Biochemist: The target is UPF0102 protein AAW31_03740: MKGSDAEHLAALFLQRQHLVLLEKNYRCRFGEIDLIMQEGTSLVFVEVRMRSNNYFGGAAASITTSKQRKLIRAARHYLSRLYTTPPCRFDAVLLTGHHDPEIEWIRDAFGE

The starting nanobody, numbered sequentially, is: EVQLVESGGGLVQAGGSLRLSCVASGIISSDNPLAWYRQPPGNERDWVATIHGSGIFYADSVKGRFTVSRDNAKNTLYLQMNSLEPEDTATYYCWDFFRGIWGQGTLVTVSS

Predicted complex (target, then binder):
Amino acid sequence: MKGSDAEHLAALFLQRQHLVLLEKNYRCRFGEIDLIMQEGTSLVFVEVRMRSNNYFGGAAASITTSKQRKLIRAARHYLSRLYTTPPCRFDAVLLTGHHDPEIEWIRDAFGE
Amino acid sequence: EVQLVESGGGLVQAGGSLRLSCVASGIISSDNPLAWYRQPPGNERDWVATIHGSGIFYADSVKGRFTVSRDNAKNTLYLQMNSLEPEDTATYYCWDFFRGIWGQGTLVTVSS
Repeated sequence: MKGSDAEHLAALFLQRQHLVLLEKNYRCRFGEIDLIMQEGTSLVFVEVRMRSNNYFGGAAASITTSKQRKLIRAARHYLSRLYTTPPCRFDAVLLTGHHDPEIEWIRDAFGE
Repeated sequence: EVQLVESGGGLVQAGGSLRLSCVASGIISSDNPLAWYRQPPGNERDWVATIHGSGIFYADSVKGRFTVSRDNAKNTLYLQMNSLEPEDTATYYCWDFFRGIWGQGTLVTVSS
């Protein structure tokens, strides 16, 4: 499964959960954000991850501290046109498998 | 300190139209996600529409009847409401995602 396919599936899944997709693949010099969503009055920055169906012992948190920092910096850049005090959070969507992937949505996967 | 002020509400017969305004006391940019919400009497605040960059997103219940636009020179967000129905009766609020602030609301009453 390609990364663009995973992001597409994640977006569809979250839209079925009544989130609004505002932007995909936001990029800046600090990093990138896979999906920017709206839930209620909150902005939701989403990291999409894939893992194989051969993974044993479950995944430790698959988003490293370095990746988390890059996501936070990219989100701050996205928000930097104004002082960044809005309601927002960082979620993760984990897709496991190839053909009909299992989807795990982790709300508030990490903070600043 | 930025404030949002809604106006243009009033009493209108079913099938009628109203145009709501939300004036910001500070600068709003085209990249700032701004939204309209409404709170029907005795109910929770519901999302109506969001504008973010060139993207405009509507709740299913208002698609085709409501139109959002903005005038960045005047720091104003608009909601054009056509073909109003009694279930559109609510206090309408604007929401600034980046600042995390609401306006005070403007009441729209649609009579049958």

Structural biologist: Every structure and binding effect here is computed, not measured.

Biochemist: With S29P+G100Q in the binder, would the complex be more or less stable?

Structural biologist: Less stable, by prediction. Neither S29 in CDR1 nor G100 in CDR3 has a steady target contact, and the candidate cannot be placed reliably, so the cause is unclear.

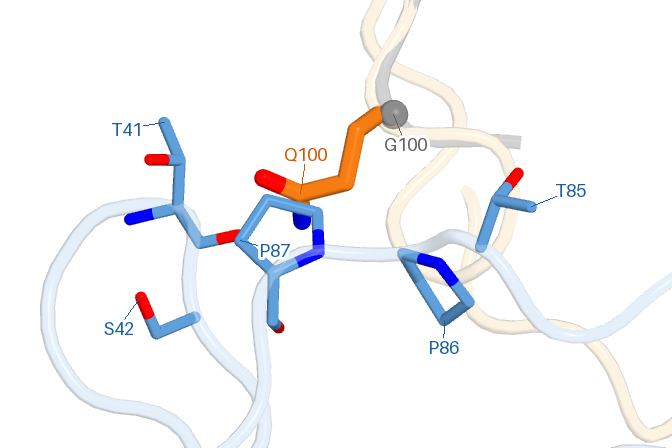
G100Q overlaid on the earlier pose near target P86 and P87, with the old side chain gray, the new orange and target residues blue. Only one of the repeated predictions is pictured each time, with dashes for its possible hydrogen bonds; the text follows the consensus of the predictions, so the two can differ.

Biochemist: Is S30D+F98S bad news for binding?

Structural biologist: It's predicted to be neutral. S30 in CDR1 has no lasting contact, while F98 in CDR3 lies against target L43, Y78, L79 and L82. Serine gives up that hydrophobic bulk, but the uncertain pose hides any compensation.

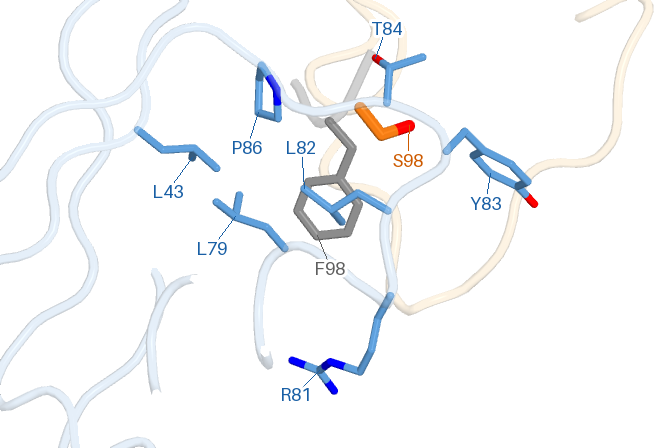
F98S beside target L43, L79 and L82.

Biochemist: Characterise the outcome of G53R.

Structural biologist: Impaired binding is predicted. G53 in CDR2 has no steady partner, and arginine yields no trustworthy pose to explain the loss.

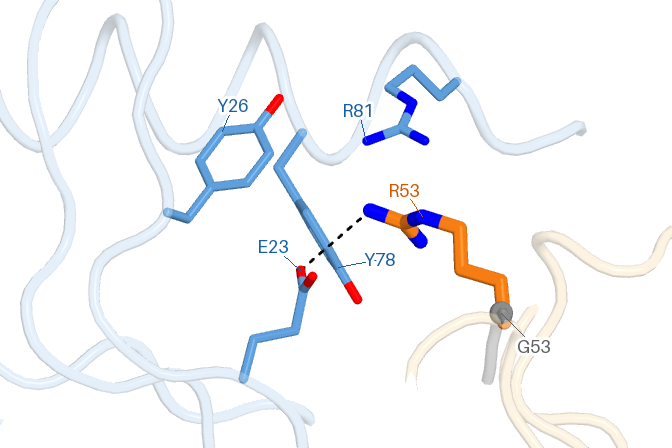
G53R near target E23, Y26, Y78 and R81.

Biochemist: Assess whether F98N damages binding.

Structural biologist: It does in the prediction. Asparagine may be a poor substitute for the ring against the target's leucines, but the pose is unresolved, and serine also removes that ring without a net loss alongside S30D.

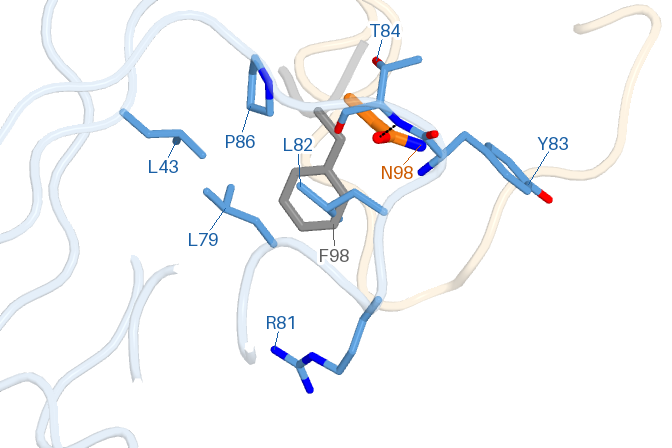
F98N beside target L43, L79 and L82.

Biochemist: Is the binder worse than the baseline after T50S?

Structural biologist: Yes, it's expected to bind worse. T50 in CDR2 hydrogen-bonds to target Q38. Serine keeps the hydroxyl, so the missing methyl may help position it, though no dependable pose confirms that.

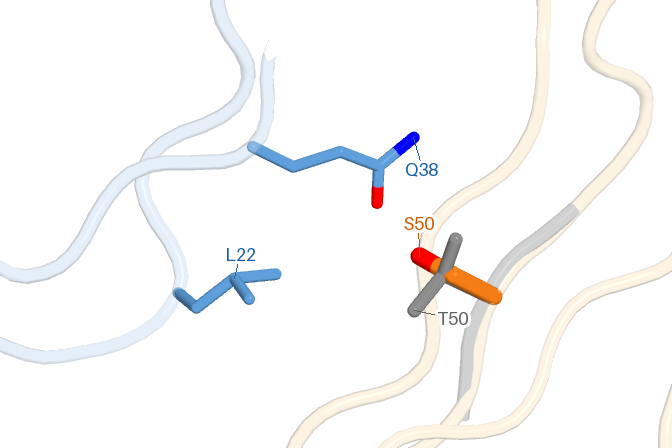
T50S overlaid on the earlier pose beside target L22 and Q38.

Biochemist: Can you tell me whether S29P+F98S damages the interface?

Structural biologist: No, predicted binding holds, and the starting design remains the baseline. P29 grazes target R81. S98 trades the ring's packing for contact with target L82 and Y83, and its backbone hydrogen-bonds to target T84. Binder Y37 gains a hydrogen bond to target Q38, while binder W95 loses its bond to the target T41 backbone. The exchanges seem to cancel.

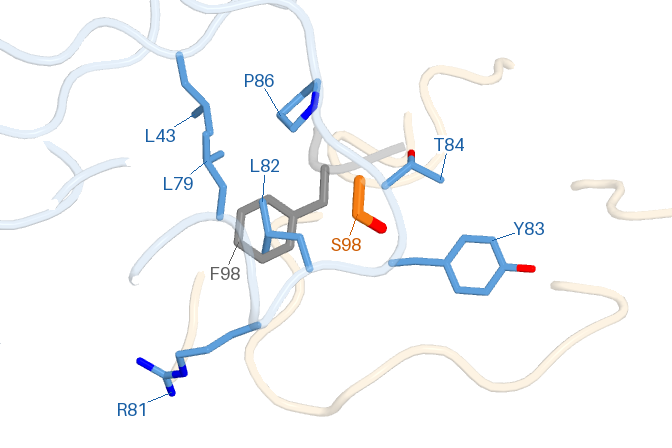
F98S with target L82, Y83 and T84.

Biochemist: Would G53R+F98S make the complex more or less stable?

Structural biologist: Far more stable in the prediction, so this becomes the baseline. R53 forms a salt bridge with target E23 and rests on target Y26. Neighbouring S54 now touches E23 and hydrogen-bonds to the target L22 backbone. S98 again meets target L82, Y83 and T84, and W95 again loses its hydrogen bond.

G53R alone does worse and the earlier serine pairings are neutral, so I infer cooperation: removing the ring may let the binder settle where arginine reaches the glutamate.

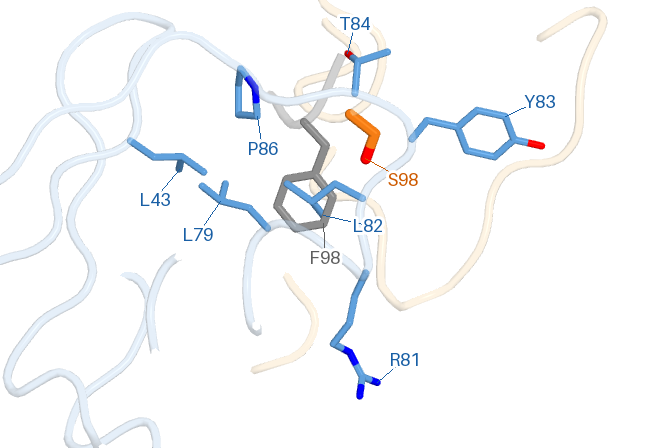
F98S among target L43, L82, Y83 and T84.

Biochemist: Is S54D+S98T bad news?

Structural biologist: Yes, predicted binding suffers badly, with no credible pose. Aspartate could be repelled by target E23, which S54 touches, and threonine's branch could crowd the approach to target T84. Either might be responsible.

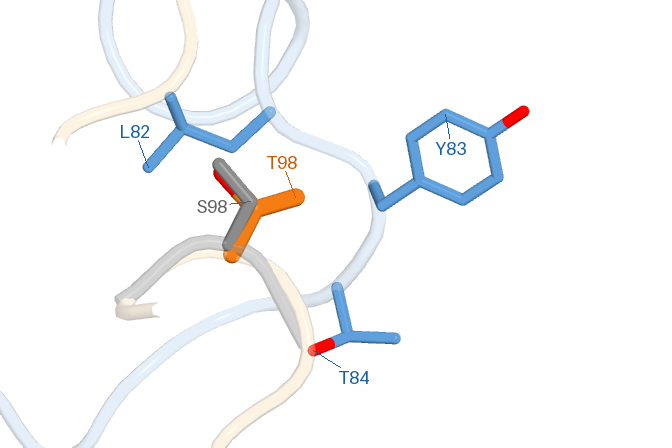
S98T overlaid on the earlier pose beside target L82, Y83 and T84.

Biochemist: How would you characterise S98Q?

Structural biologist: Greatly impaired binding, as modelled. Q98 still touches target L82 and Y83, bonds through its backbone to T84, and adds a hydrogen bond to the L82 backbone. The backbone-to-backbone bond with T84 disappears, as does binder S54's packing against target E23. The longer side chain may shift the binder, but these changes hardly explain so large a drop.

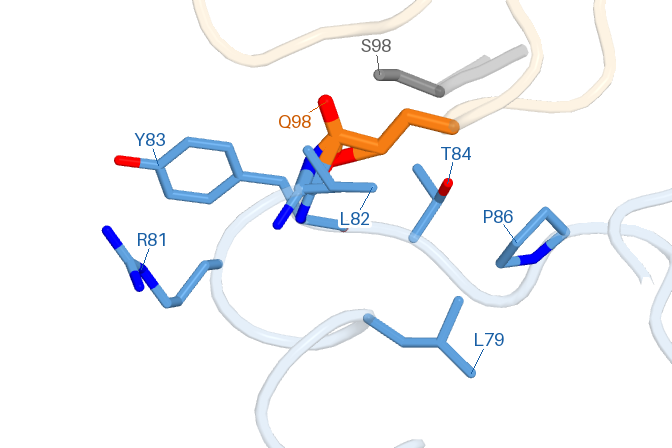
S98Q with target L82, Y83 and T84.

Biochemist: Does D31Y damage binding?

Structural biologist: It doesn't; computed binding is steady, and the baseline stands. D31 in CDR1 forms a salt bridge with target R81, whereas tyrosine lies against that arginine. Binder H52 loses contact with target E23. Aromatic packing may offset the lost charge pairing.

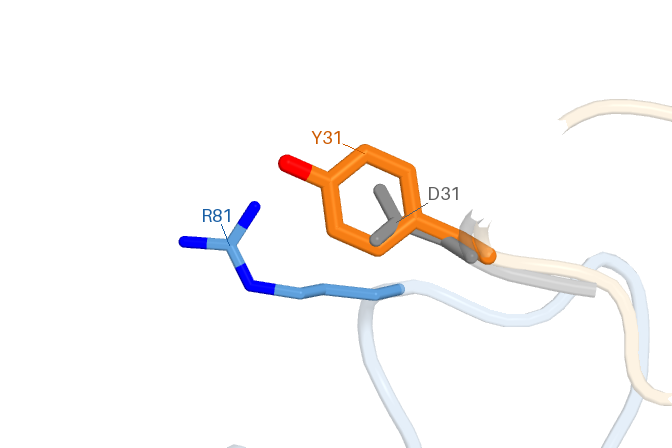
D31Y beside target R81.

Biochemist: Is the binder worse after F57Y+S98D?

Structural biologist: Yes, it's predicted to bind far worse, and its placement is uncertain. F57 in CDR2 covers target V20, L21 and L22, a hydrophobic patch that may resist a hydroxyl. Aspartate could also be costly to bury beside target L82 and Y83. I can't separate the effects.

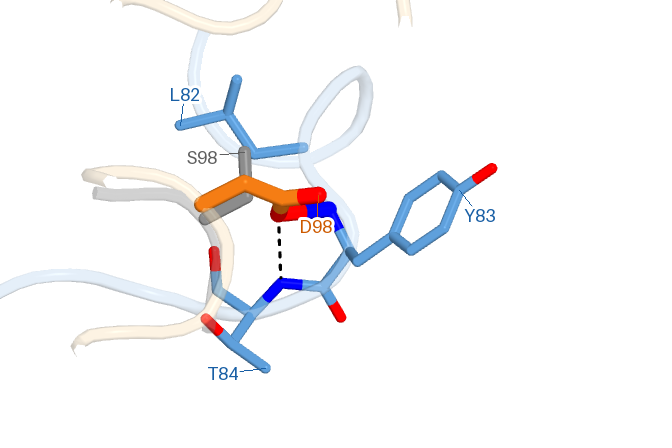
S98D near target L82, Y83 and T84.

Biochemist: Would S29P damage the interface now?

Structural biologist: No, it's predicted to benefit binding and joins the baseline. Where serine has no steady contact, proline sits against target Y83, and binder N32 gains a hydrogen bond to that residue's backbone. S98 now packs against target T84 instead of L82, losing the backbone-to-backbone bond. Proline probably stiffens CDR1 while offering the tyrosine a nonpolar surface.

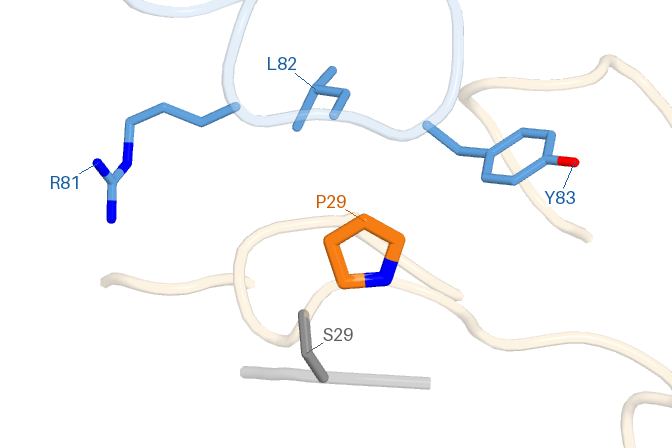
S29P near target R81, L82 and Y83.

Biochemist: With I56T, is the complex more or less stable?

Structural biologist: About equally stable, by prediction, so it isn't kept. Neither side chain at this CDR2 position engages the target steadily. Binder R53 picks up target Y78, and S98 swaps packing against target T84 for a hydrogen bond, apparently to little effect.

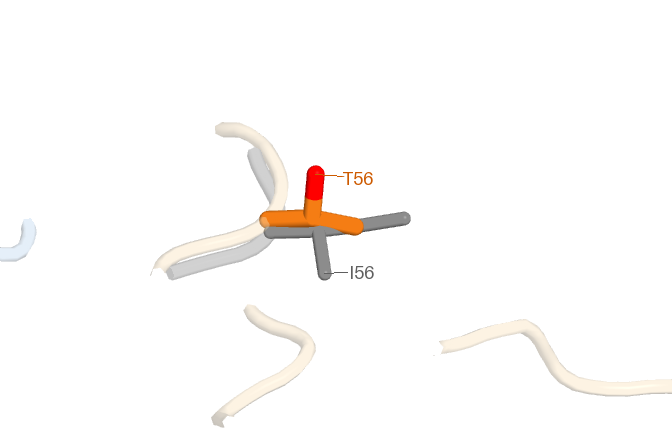
I56T, with no target residue close enough to draw.

Biochemist: Is F97H bad news?

Structural biologist: Yes, predicted binding falls sharply. F97 in CDR3 nestles against target Q38, T41 and L43. A smaller, more polar ring probably fills that site poorly, though the candidate has no reliable pose.

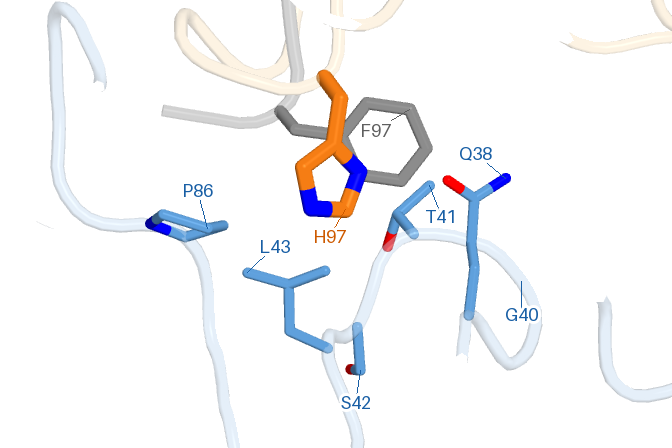
F97H among target Q38, T41 and L43.

Biochemist: Characterise S30D+G55N.

Structural biologist: Impaired binding is expected. Position 30 stays out of contact. In CDR2, N55 brushes target L22 where glycine has no steady contact, while binder S54 loses both its bond to the L22 backbone and its contact with target E23. The loop may need glycine's flexibility, although G55N isn't isolated.

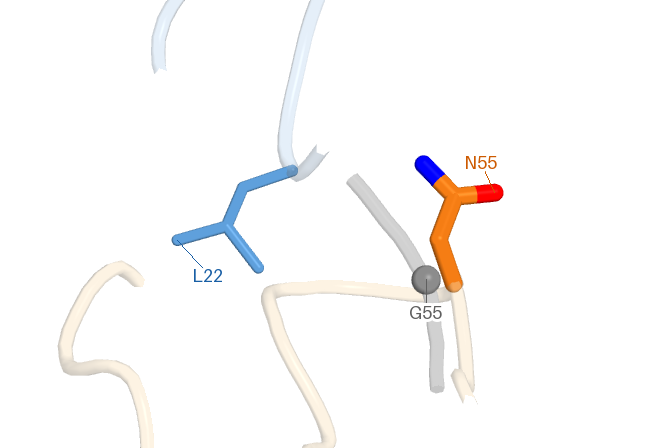
G55N near target L22.

Biochemist: Assess whether D31H+P33V damages binding.

Structural biologist: It does, severely, in the prediction, leaving no convincing pose. Histidine gives up the charge pairing with target R81, and valine replaces a CDR1 proline resting on target L82. Since tyrosine is tolerated at 31, I suspect the proline's loss, but histidine could contribute.

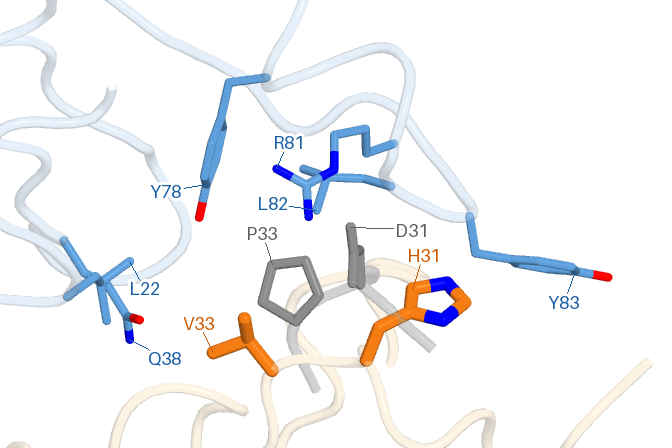
D31H+P33V near target Y78, R81, L82 and Y83.

Biochemist: Is the binder worse than the baseline after I56T+G100Q?

Structural biologist: No, it's predicted to bind better, and both mutations are kept. T56 remains out of contact, while Q100 reaches target P86 and P87, which glycine doesn't engage. S98 shifts its packing from target Y83 and T84 to L82, and hydrogen-bonds to the Y83 backbone. I56T alone is neutral, pointing to glutamine's added surface. Yet S29P+G100Q does worse in the starting design, so the benefit seems to depend on context.

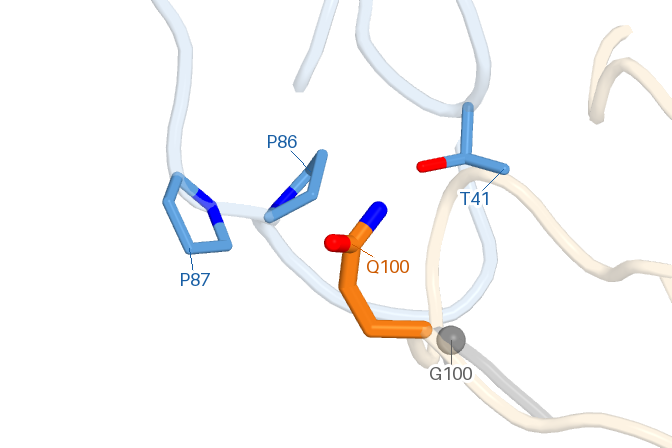
G100Q near target T41, P86 and P87.

Biochemist: Which design is best overall?

Structural biologist: The one carrying S29P+G53R+I56T+F98S+G100Q, with a confidently modelled interface and far better predicted binding than the start: EVQLVESGGGLVQAGGSLRLSCVASGIIPSDNPLAWYRQPPGNERDWVATIHRSGTFYADSVKGRFTVSRDNAKNTLYLQMNSLEPEDTATYYCWDFSRQIWGQGTLVTVSS

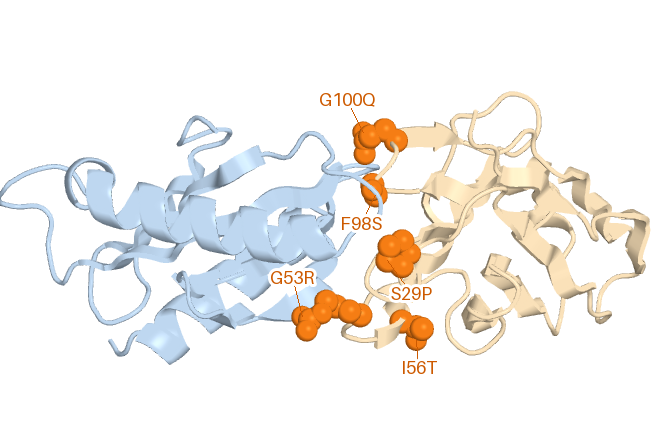
The final complex, with the target pale blue, the binder pale orange and side chains that differ from the start as orange spheres.

Biochemist: What does this target want from a binder?

Structural biologist: The predictions favor hydrophobic rings over its strands: binder F97 against target L43, and binder W47 and F57 against target V20. Binder T50 supplies a hydrogen bond to target Q38, while binder Y37, W95 and W102, never varied, surround target T41.

They also favor arginine at binder 53, facing target E23, together with a small serine at 98 beside the target's L82–T84 loop. Binder prolines at 29 and 33 pack against that loop, and glutamine at 100 extends the interface to target P86 and P87. Binder 31 accepts aspartate or tyrosine against target R81, and 56 accepts isoleucine or threonine.

Avoid histidine at 97, serine at 50, asparagine or glutamine at 98, and R53 with F98 still present. Changes to binder P33, S54, G55 and F57 look risky too, as do threonine and aspartate at 98, though that evidence comes only from paired mutations.